Substitutions in a minibinder against PAI 1

The target is protease synthase and sporulation negative regulatory protein PAI 1, from Bacillota.

Target sequence: MMQEGMEIIPVKEEEIPVLAKLAAEIWREHYTPLLGPAQVAYMVDKFQSEAAIRRQLEQEHYRYYFFRCEGENAGFTGIQPTDGGQKLYLSKLYVARRFRGRGAARQGLEFLMDLCRREGYRAIWLTVNKHNSGSVAAYERLGMTRVRSQVAGIGGGFVMDDYVYEIEVPAENPAAGPA

Starting minibinder sequence: MRRRFSREERREYRREFRELRRLAREFVRNPTPETMRRFREKNREVFERWKGDDPEVIRLFMEVIRILMGYFLR

Predicted structure:
């Protein structure tokens, strides 16, 4: 898996400043045209700063990984245990624009499935807006399945429509049986 | 903990965030200069008025971000 020029590596505590810088760079690239620089700075401070990342790790049980490609940090993913520790929520998956198209989403998901097998999580899940057909198609190609739709009336005839996608991770060979 | 929002203020920003999410969805569904402009203008108003350290407001801005992710994952 790692021989294809990409490694997926846990973010160490001393690397939190590196993660925060990478996150800020990717967010500025993605969101400044829509939100403006002041709002991006605000969101980075609240969600992706060193302090925010430390809170997520310590208080919200986040785990972060770099996608590292040819010696550079090309992106990152953030995950969180949910459902009483039975499933992993895939909260964040970001790849810098210059590294897109190299299969990072598939390799990231395969890595997380292996992590689930090692640590006993039964599934990985995420949400996606139903009108985001590119992401829906990508997740289905990765083997995720739609397990429910969420439609929420939000007043004035407006709705919020999301799909919940999930991929089950079967336990390792059951020859020994559960203890 | 600089500012605590009153019940009335919370109803007000929740209403404004509903409109903002609607405009974000319109932009993602049909990304034109006009849908982008409408989203950007409302987003600026909401951001300037309600930005701060309130956890709910921060989460509401994150909900807008999740909608916009659809545009970048096309």
């Amino acid at each position: 898996m790692m021989q294809e020029g990409m490694e997926i590596i846990p973010v160490k505590e001393e690397e939190i400043p590196v993660l925060a810088k990478l996150a800020a760079e990717i967010w500025r690239e993605h969101y400044t045209p829509l939100l403006g620089p002041a709002q991006v700075a605000y969101m980075v401070d609240k969600f992706q700063s060193e302090a925010a990342i430390r809170r997520q790790l310590e208080q919200e049980h986040y785990r972060y990984y770099f996608f590292r490609c040819e010696g550079e940090n090309a992106g990152f993913t953030g995950i969180q245990p949910t459902d009483g520790g039975q499933k992993l929520y895939l909260s964040k998956l970001y790849v810098a624009r210059r590294f897109r198209g190299r299969g990072a989403a598939r390799q990231g998901l395969e890595f997380l499935m292996d992590l689930c097998r090692r640590e006993g999580y039964r599934a990985i899940w995420l949400t996606v807006n139903k009108h985001n057909s590119g992401s829906v198609a990508a997740y289905e190609r990765l083997g995720m399945t739609r397990v429910r739709s969420q439609v929420a009336g939000i007043g004035g005839g407006f709705v919020m429509d999301d799909y919940v996608y999930e991929i089950e991770v079967p336990a390792e060979n059951p020859a020994a049986g559960p203890a | 903990m600089r500012r605590r929002f009153s019940r009335e203020e919370r109803r007000e920003y929740r209403r404004e965030f509903r409109e903002l999410r609607r405009l974000a969805r319109e932009f993602v569904r049909n990304p034109t200069p006009e849908t982008m402009r409408r989203f950007r203008e409302k987003n600026r108003e909401v951001f300037e008025r309600w930005k701060g350290d309130d956890p709910e407001v921060i989460r509401l801005f994150m909900e807008v971000i999740r909608i916009l992710m659809g545009y970048f994952l096309r």

All structures and binding outcomes described here are computational predictions, not measurements.

The first mutant, N43Y/I65L, is predicted to weaken binding relative to the starting design. Asn43, in the binder's second helix, hydrogen bonds to target Gln39, whereas tyrosine only packs against Gln39 and Leu35. In the third helix, Leu65 keeps the isoleucine's contacts with target Trp27 and Tyr31, adding Met43 and a backbone hydrogen bond to Tyr31. The lost bond to Gln39 is a plausible cost, though the two substitutions cannot be separated. The starting design remains the current lead.

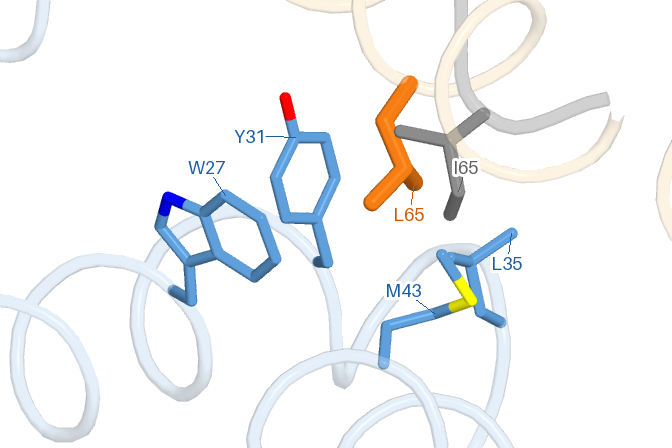
I65L beside target Trp27, Tyr31, Leu35 and Met43, with the old side chain in gray, the new one in orange and target residues in blue. Throughout, dashed lines are the polar contacts of just the one model drawn; the discussion ignores those that don't recur across predictions.

R22Q/F39A is predicted to be neutral. Arg22, in the first helix, gives up its packing on target Phe158, and trimming Phe39 to alanine removes second-helix contacts with target Leu34 and Leu35. However, binder Arg14 and Phe17 now reach Phe158, which may compensate. Neither substitution is kept.

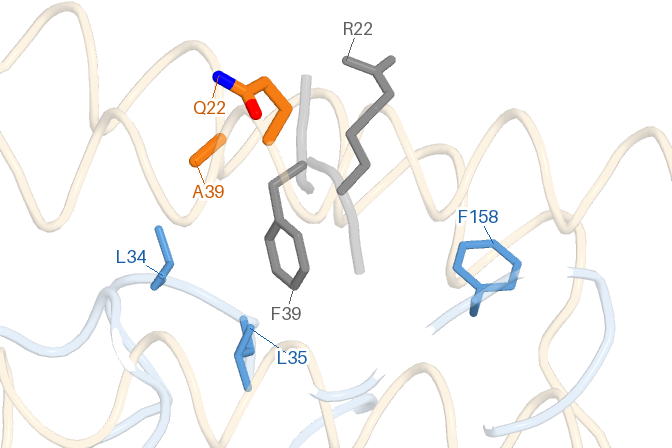
F39A and R22Q with target Leu34, Leu35 and Phe158.

For F47Y/R66W, the prediction is essentially unchanged binding. Tyr47, in the second helix, sits where the phenylalanine did, against target Ala38, Gln39 and Tyr42, and its hydroxyl allows a hydrogen bond to the Ala38 backbone. Arg66, in the third helix, only grazes target Thr127, while tryptophan lies against Met160. These additions bring no net gain, and the current lead stands.

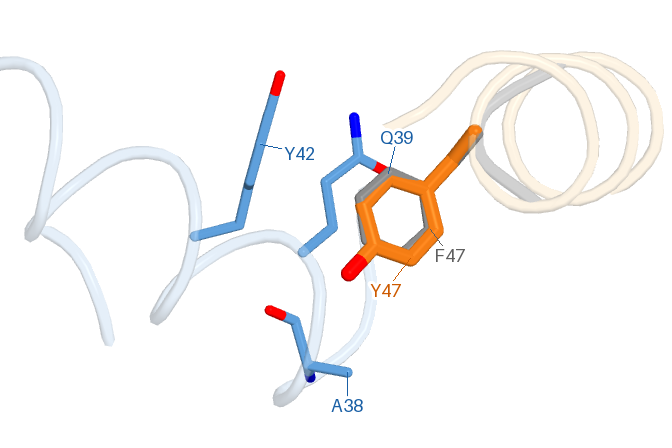
F47Y with target Ala38, Gln39 and Tyr42, the old binder superposed on the new pose.

M36L/F47Q is predicted to be deleterious. Met36, in the second helix, covers target Pro33 and Leu34, but the shorter leucine hardly reaches Leu34. Gln47 hydrogen bonds to both the side chain and backbone of target Gln39, yet abandons Ala38 and Tyr42. Either loss could be responsible, and the new polar bonds apparently do not repay the missing nonpolar contact. The mutant is discarded.

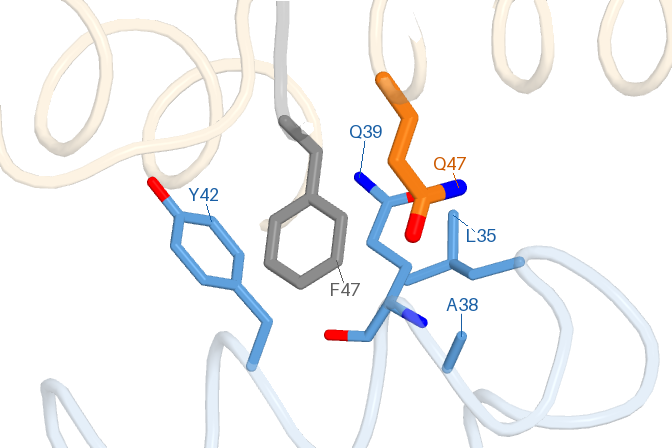
F47Q with target Leu35, Ala38, Gln39 and Tyr42.

M36D/R40E is predicted to weaken binding severely. In the current lead, Met36 and Arg40 lie a helical turn apart and both rest on target Leu34. The mutant cannot be placed on the target with confidence, so there are no new contacts to interpret. Carboxylates are costly to bury against a leucine, which may be why the pair fares so badly. It is not carried forward.

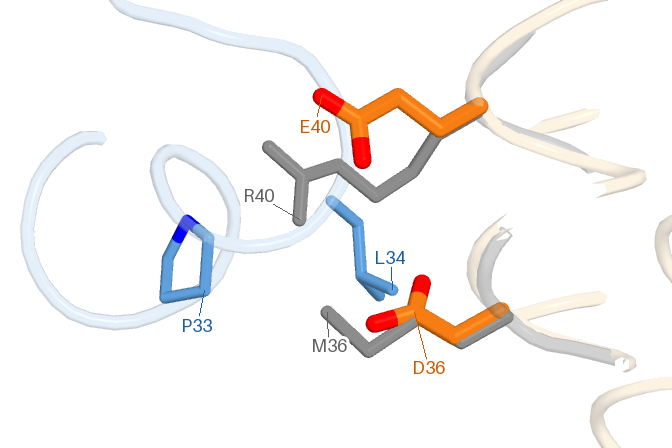
M36D and R40E near target Pro33 and Leu34, the mutant superposed on the earlier design's pose.

N43I/K51Y is predicted to be strongly deleterious. Ile43 touches target Leu35 but cannot make the asparagine's hydrogen bond to Gln39. Tyr51, in the loop after the second helix, packs on target Tyr42 as the lysine did, while binder Phe61 loses its contact with that ring. Both replacements of Asn43 have now accompanied a poorer prediction, suggesting that its hydrogen bond matters, although neither was tested alone. The current lead is unchanged.

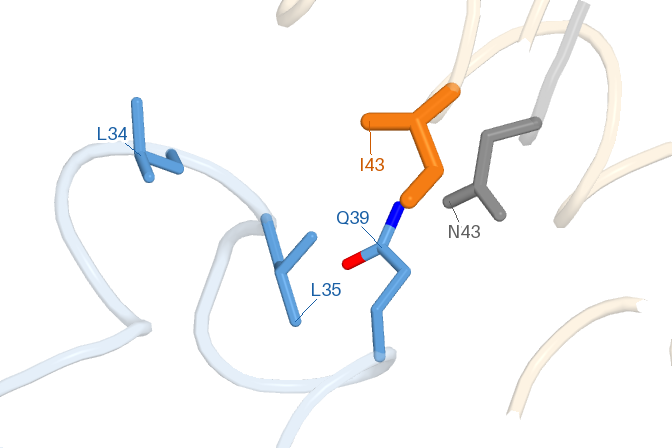
N43I with target Leu34, Leu35 and Gln39.

The single substitution R59F is predicted to strengthen binding. Arg59, in the third helix, has no persistent partner on the target, whereas phenylalanine packs against Ile154 on a target strand. Binder Arg25 also gains contact with target His131, and Lys51 slips away from Tyr42. The benefit probably comes from covering a hydrophobic side chain with an aromatic ring in place of a flexible, charged group. This mutant becomes the current lead.

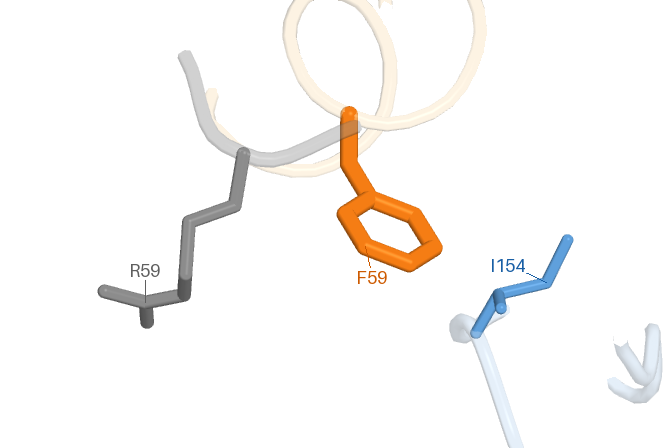
R59F with target Ile154.

Next door, I58L is predicted to be neutral. Isoleucine already packs on target Lys46 and Phe47, and leucine keeps both while also reaching Tyr42. The two isomers seem to fill this space about equally well, and Ile58 stays.

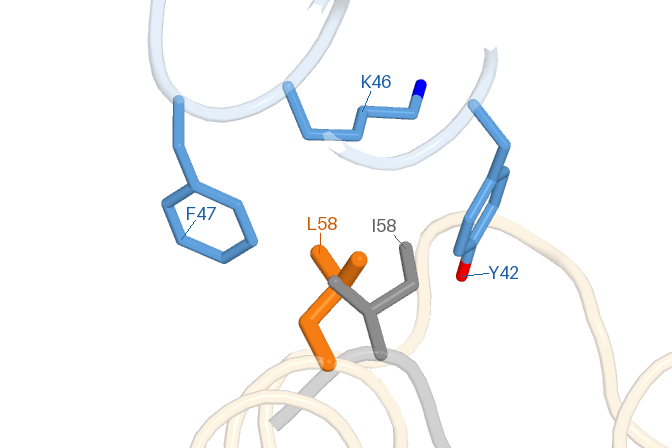
I58L with target Tyr42, Lys46 and Phe47.

M69Q/R74F is predicted to be beneficial. Met69, late in the third helix, only brushes target Tyr31, Tyr94, Asn132 and Ser135, while glutamine makes a defined hydrogen bond to Tyr94. At the binder's C terminus, an arginine with no stable contact gives way to a phenylalanine that packs on target Leu93 and Tyr139. Each new side chain suits its surroundings, an amide by a tyrosine and a ring against nonpolar surface, so either or both may contribute. Both enter the current lead.

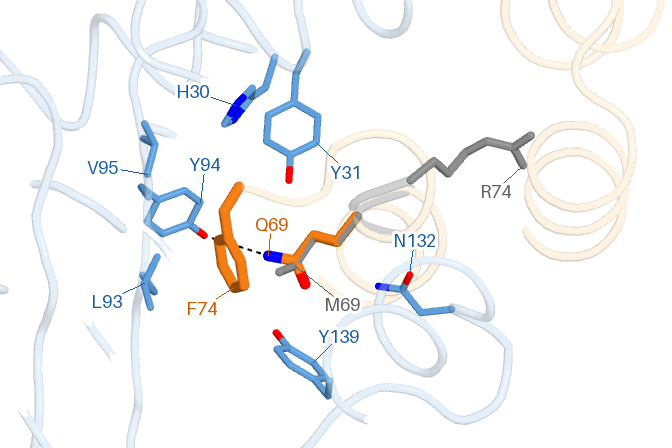
R74F and M69Q with target residues including Tyr31, Leu93, Tyr94 and Tyr139, the old binder superposed on the new pose.

With E63L/F74T, binding is predicted to weaken. Glu63, in the third helix, has no regular target contact, and leucine there reaches Ile154, Phe158 and Met160. Thr74, however, touches target Gly134 instead of Leu93 and Tyr139. Because the leucine looks chemically well matched, losing the terminal ring is the likelier cause, though this pair does not prove it. The current lead retains Glu63 and Phe74.

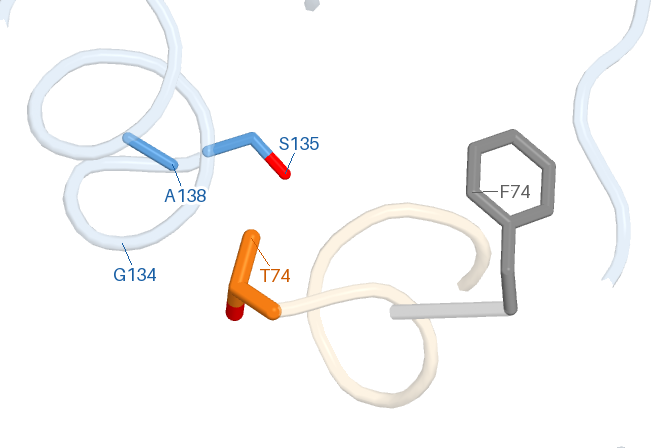
F74T with target Gly134, Ser135 and Ala138, the old binder superposed on the new pose.

L73P is predicted to leave binding much as it was. Leu73, in the C-terminal tail, packs on target Ser135, while proline makes only glancing contact with Arg100, Gly134, Ser135 and Ala138. The leucine side chain therefore seems to contribute little. The substitution is not adopted here.

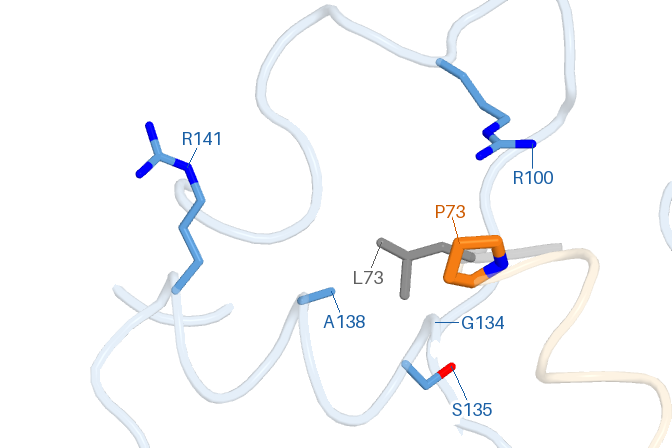
L73P with target Arg100, Gly134, Ser135, Ala138 and Arg141.

R21L/L73P is predicted to strengthen binding. Arg21, in the first helix, makes no lasting contact, but leucine packs on target Phe158, and binder Phe17 joins it there. Pro73 rests on target Gly134 rather than Ser135. Since L73P alone was neutral in the same background, the gain most likely comes from Leu21 building a hydrophobic cluster around the target ring. Both substitutions pass into the current lead.

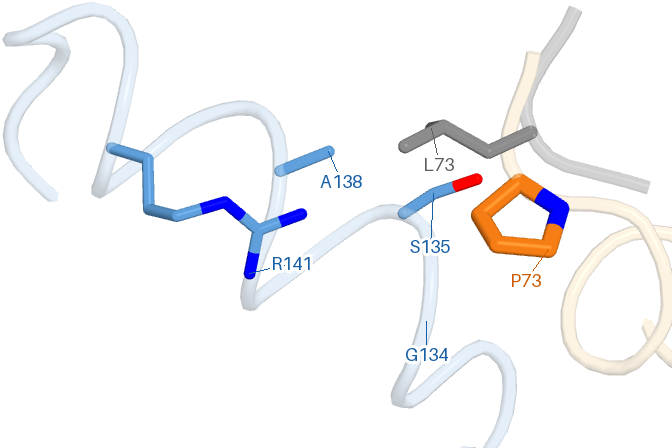
L73P with target Gly134, Ser135, Ala138 and Arg141.

R2S/I58L is predicted to have a neutral effect. Position 2, at the binder's N terminus, does not engage the target as either arginine or serine. Leu58 again adds target Tyr42 to Lys46 and Phe47, while Pro73 loses touch with Gly134. Neither substitution is retained.

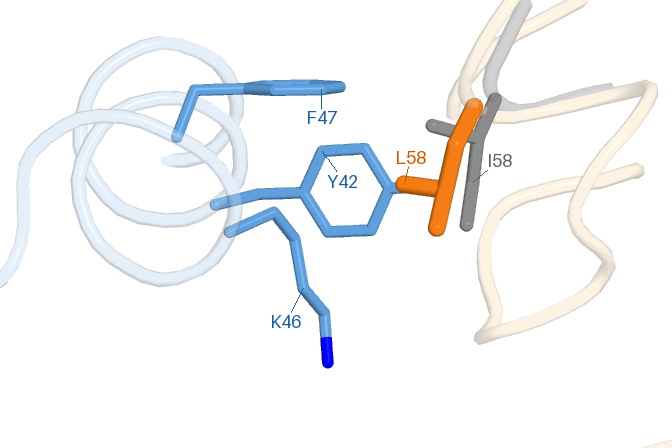
I58L with target Tyr42, Lys46 and Phe47.

F27E/M62W is predicted to weaken binding sharply. Phe27, in the first helix, normally packs on target Leu34, and Met62, in the third, fits among target Trp27, Met43 and Phe47. Neither replacement holds a contact. The binder shifts on the target, so that Met36 and Leu68 also leave Leu34 and Gly70 loses its backbone hydrogen bond to target Asn132. A charge beside Leu34, or a rigid indole where a pliable methionine fitted, could each dislodge it. The current lead stays in place.

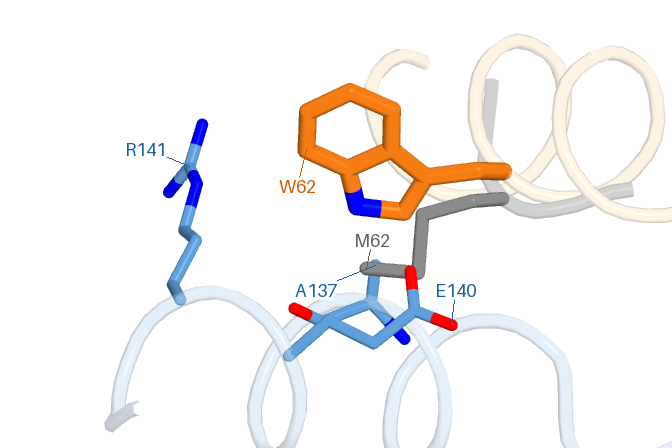
M62W with target Ala137, Glu140 and Arg141, the old binder superposed on the new pose.

K51F/I58L is predicted to be neutral. Lys51 scarcely meets target Tyr42 in the current lead, and phenylalanine packs against it, as does Leu58. The extra coverage brings no evident benefit, and the mutant is set aside. An aromatic ring is thus tolerated at position 51, which points toward N43I in the earlier N43I/K51Y result, although the ring and background differ.

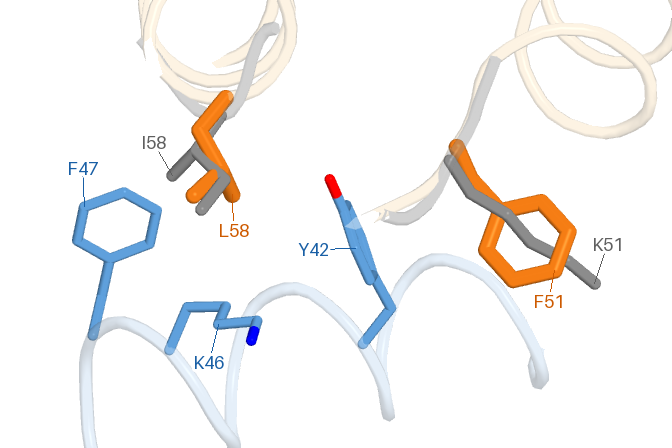
I58L and K51F with target Tyr42, Lys46 and Phe47.

I58L alone, now on this current lead, is predicted to make no appreciable difference. Leucine once more contacts target Tyr42 as well as Lys46 and Phe47, while binder Phe61 loses contact with Gln39. Ile58 is kept.

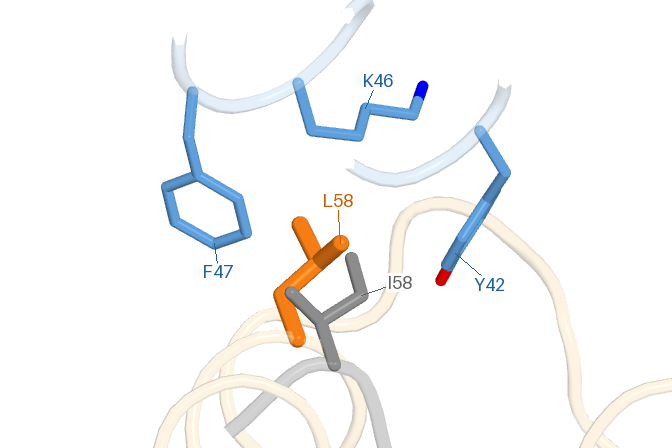
I58L with target Tyr42, Lys46 and Phe47.

The best design overall is therefore R21L/R59F/M69Q/L73P/R74F, which is predicted to bind far better than the start and has a confidently modelled interface.

Final minibinder sequence: MRRRFSREERREYRREFRELLRLAREFVRNPTPETMRRFREKNREVFERWKGDDPEVIFLFMEVIRILQGYFPF

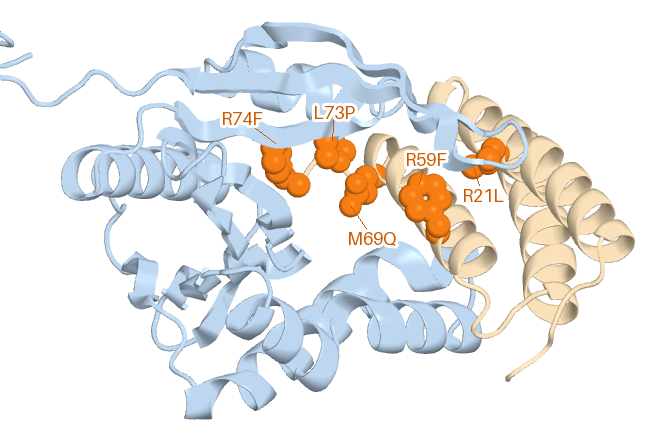
The final complex, with the target in pale blue, the binder in pale orange and side chains that differ from the start as orange spheres.

Against this target, the predictions favor hydrophobic side chains where the starting binder had unengaged arginines near nonpolar surface. Leu21 covers target Phe158, and Phe59 covers Ile154 and Met160. In the final model, Phe74 nestles among target Leu93, Ala105, Ala138, Tyr139 and Leu142. Gln69 arrived with Phe74, but its hydrogen bond to Tyr94 is not among the final contacts, so its own value is uncertain.

The predictions also favor preserving the original core: nonpolar Phe27 and Met36, along with Arg40, around target Leu34, an aromatic ring at position 47 against Ala38, Gln39 and Tyr42, and methionine at 62 among Trp27, Met43 and Phe47. Position 43 appears to need a hydrogen-bonding partner for Gln39, such as asparagine. These preferences come from paired substitutions and are correspondingly tentative. Positions 51, 58 and 73 tolerate the alternatives noted above, and extra packing on Tyr42 offers little. The changes to avoid are acidic residues facing Leu34, tryptophan at 62, larger hydrophobic residues at 43, and smaller polar side chains in place of the rings at 47 and 74.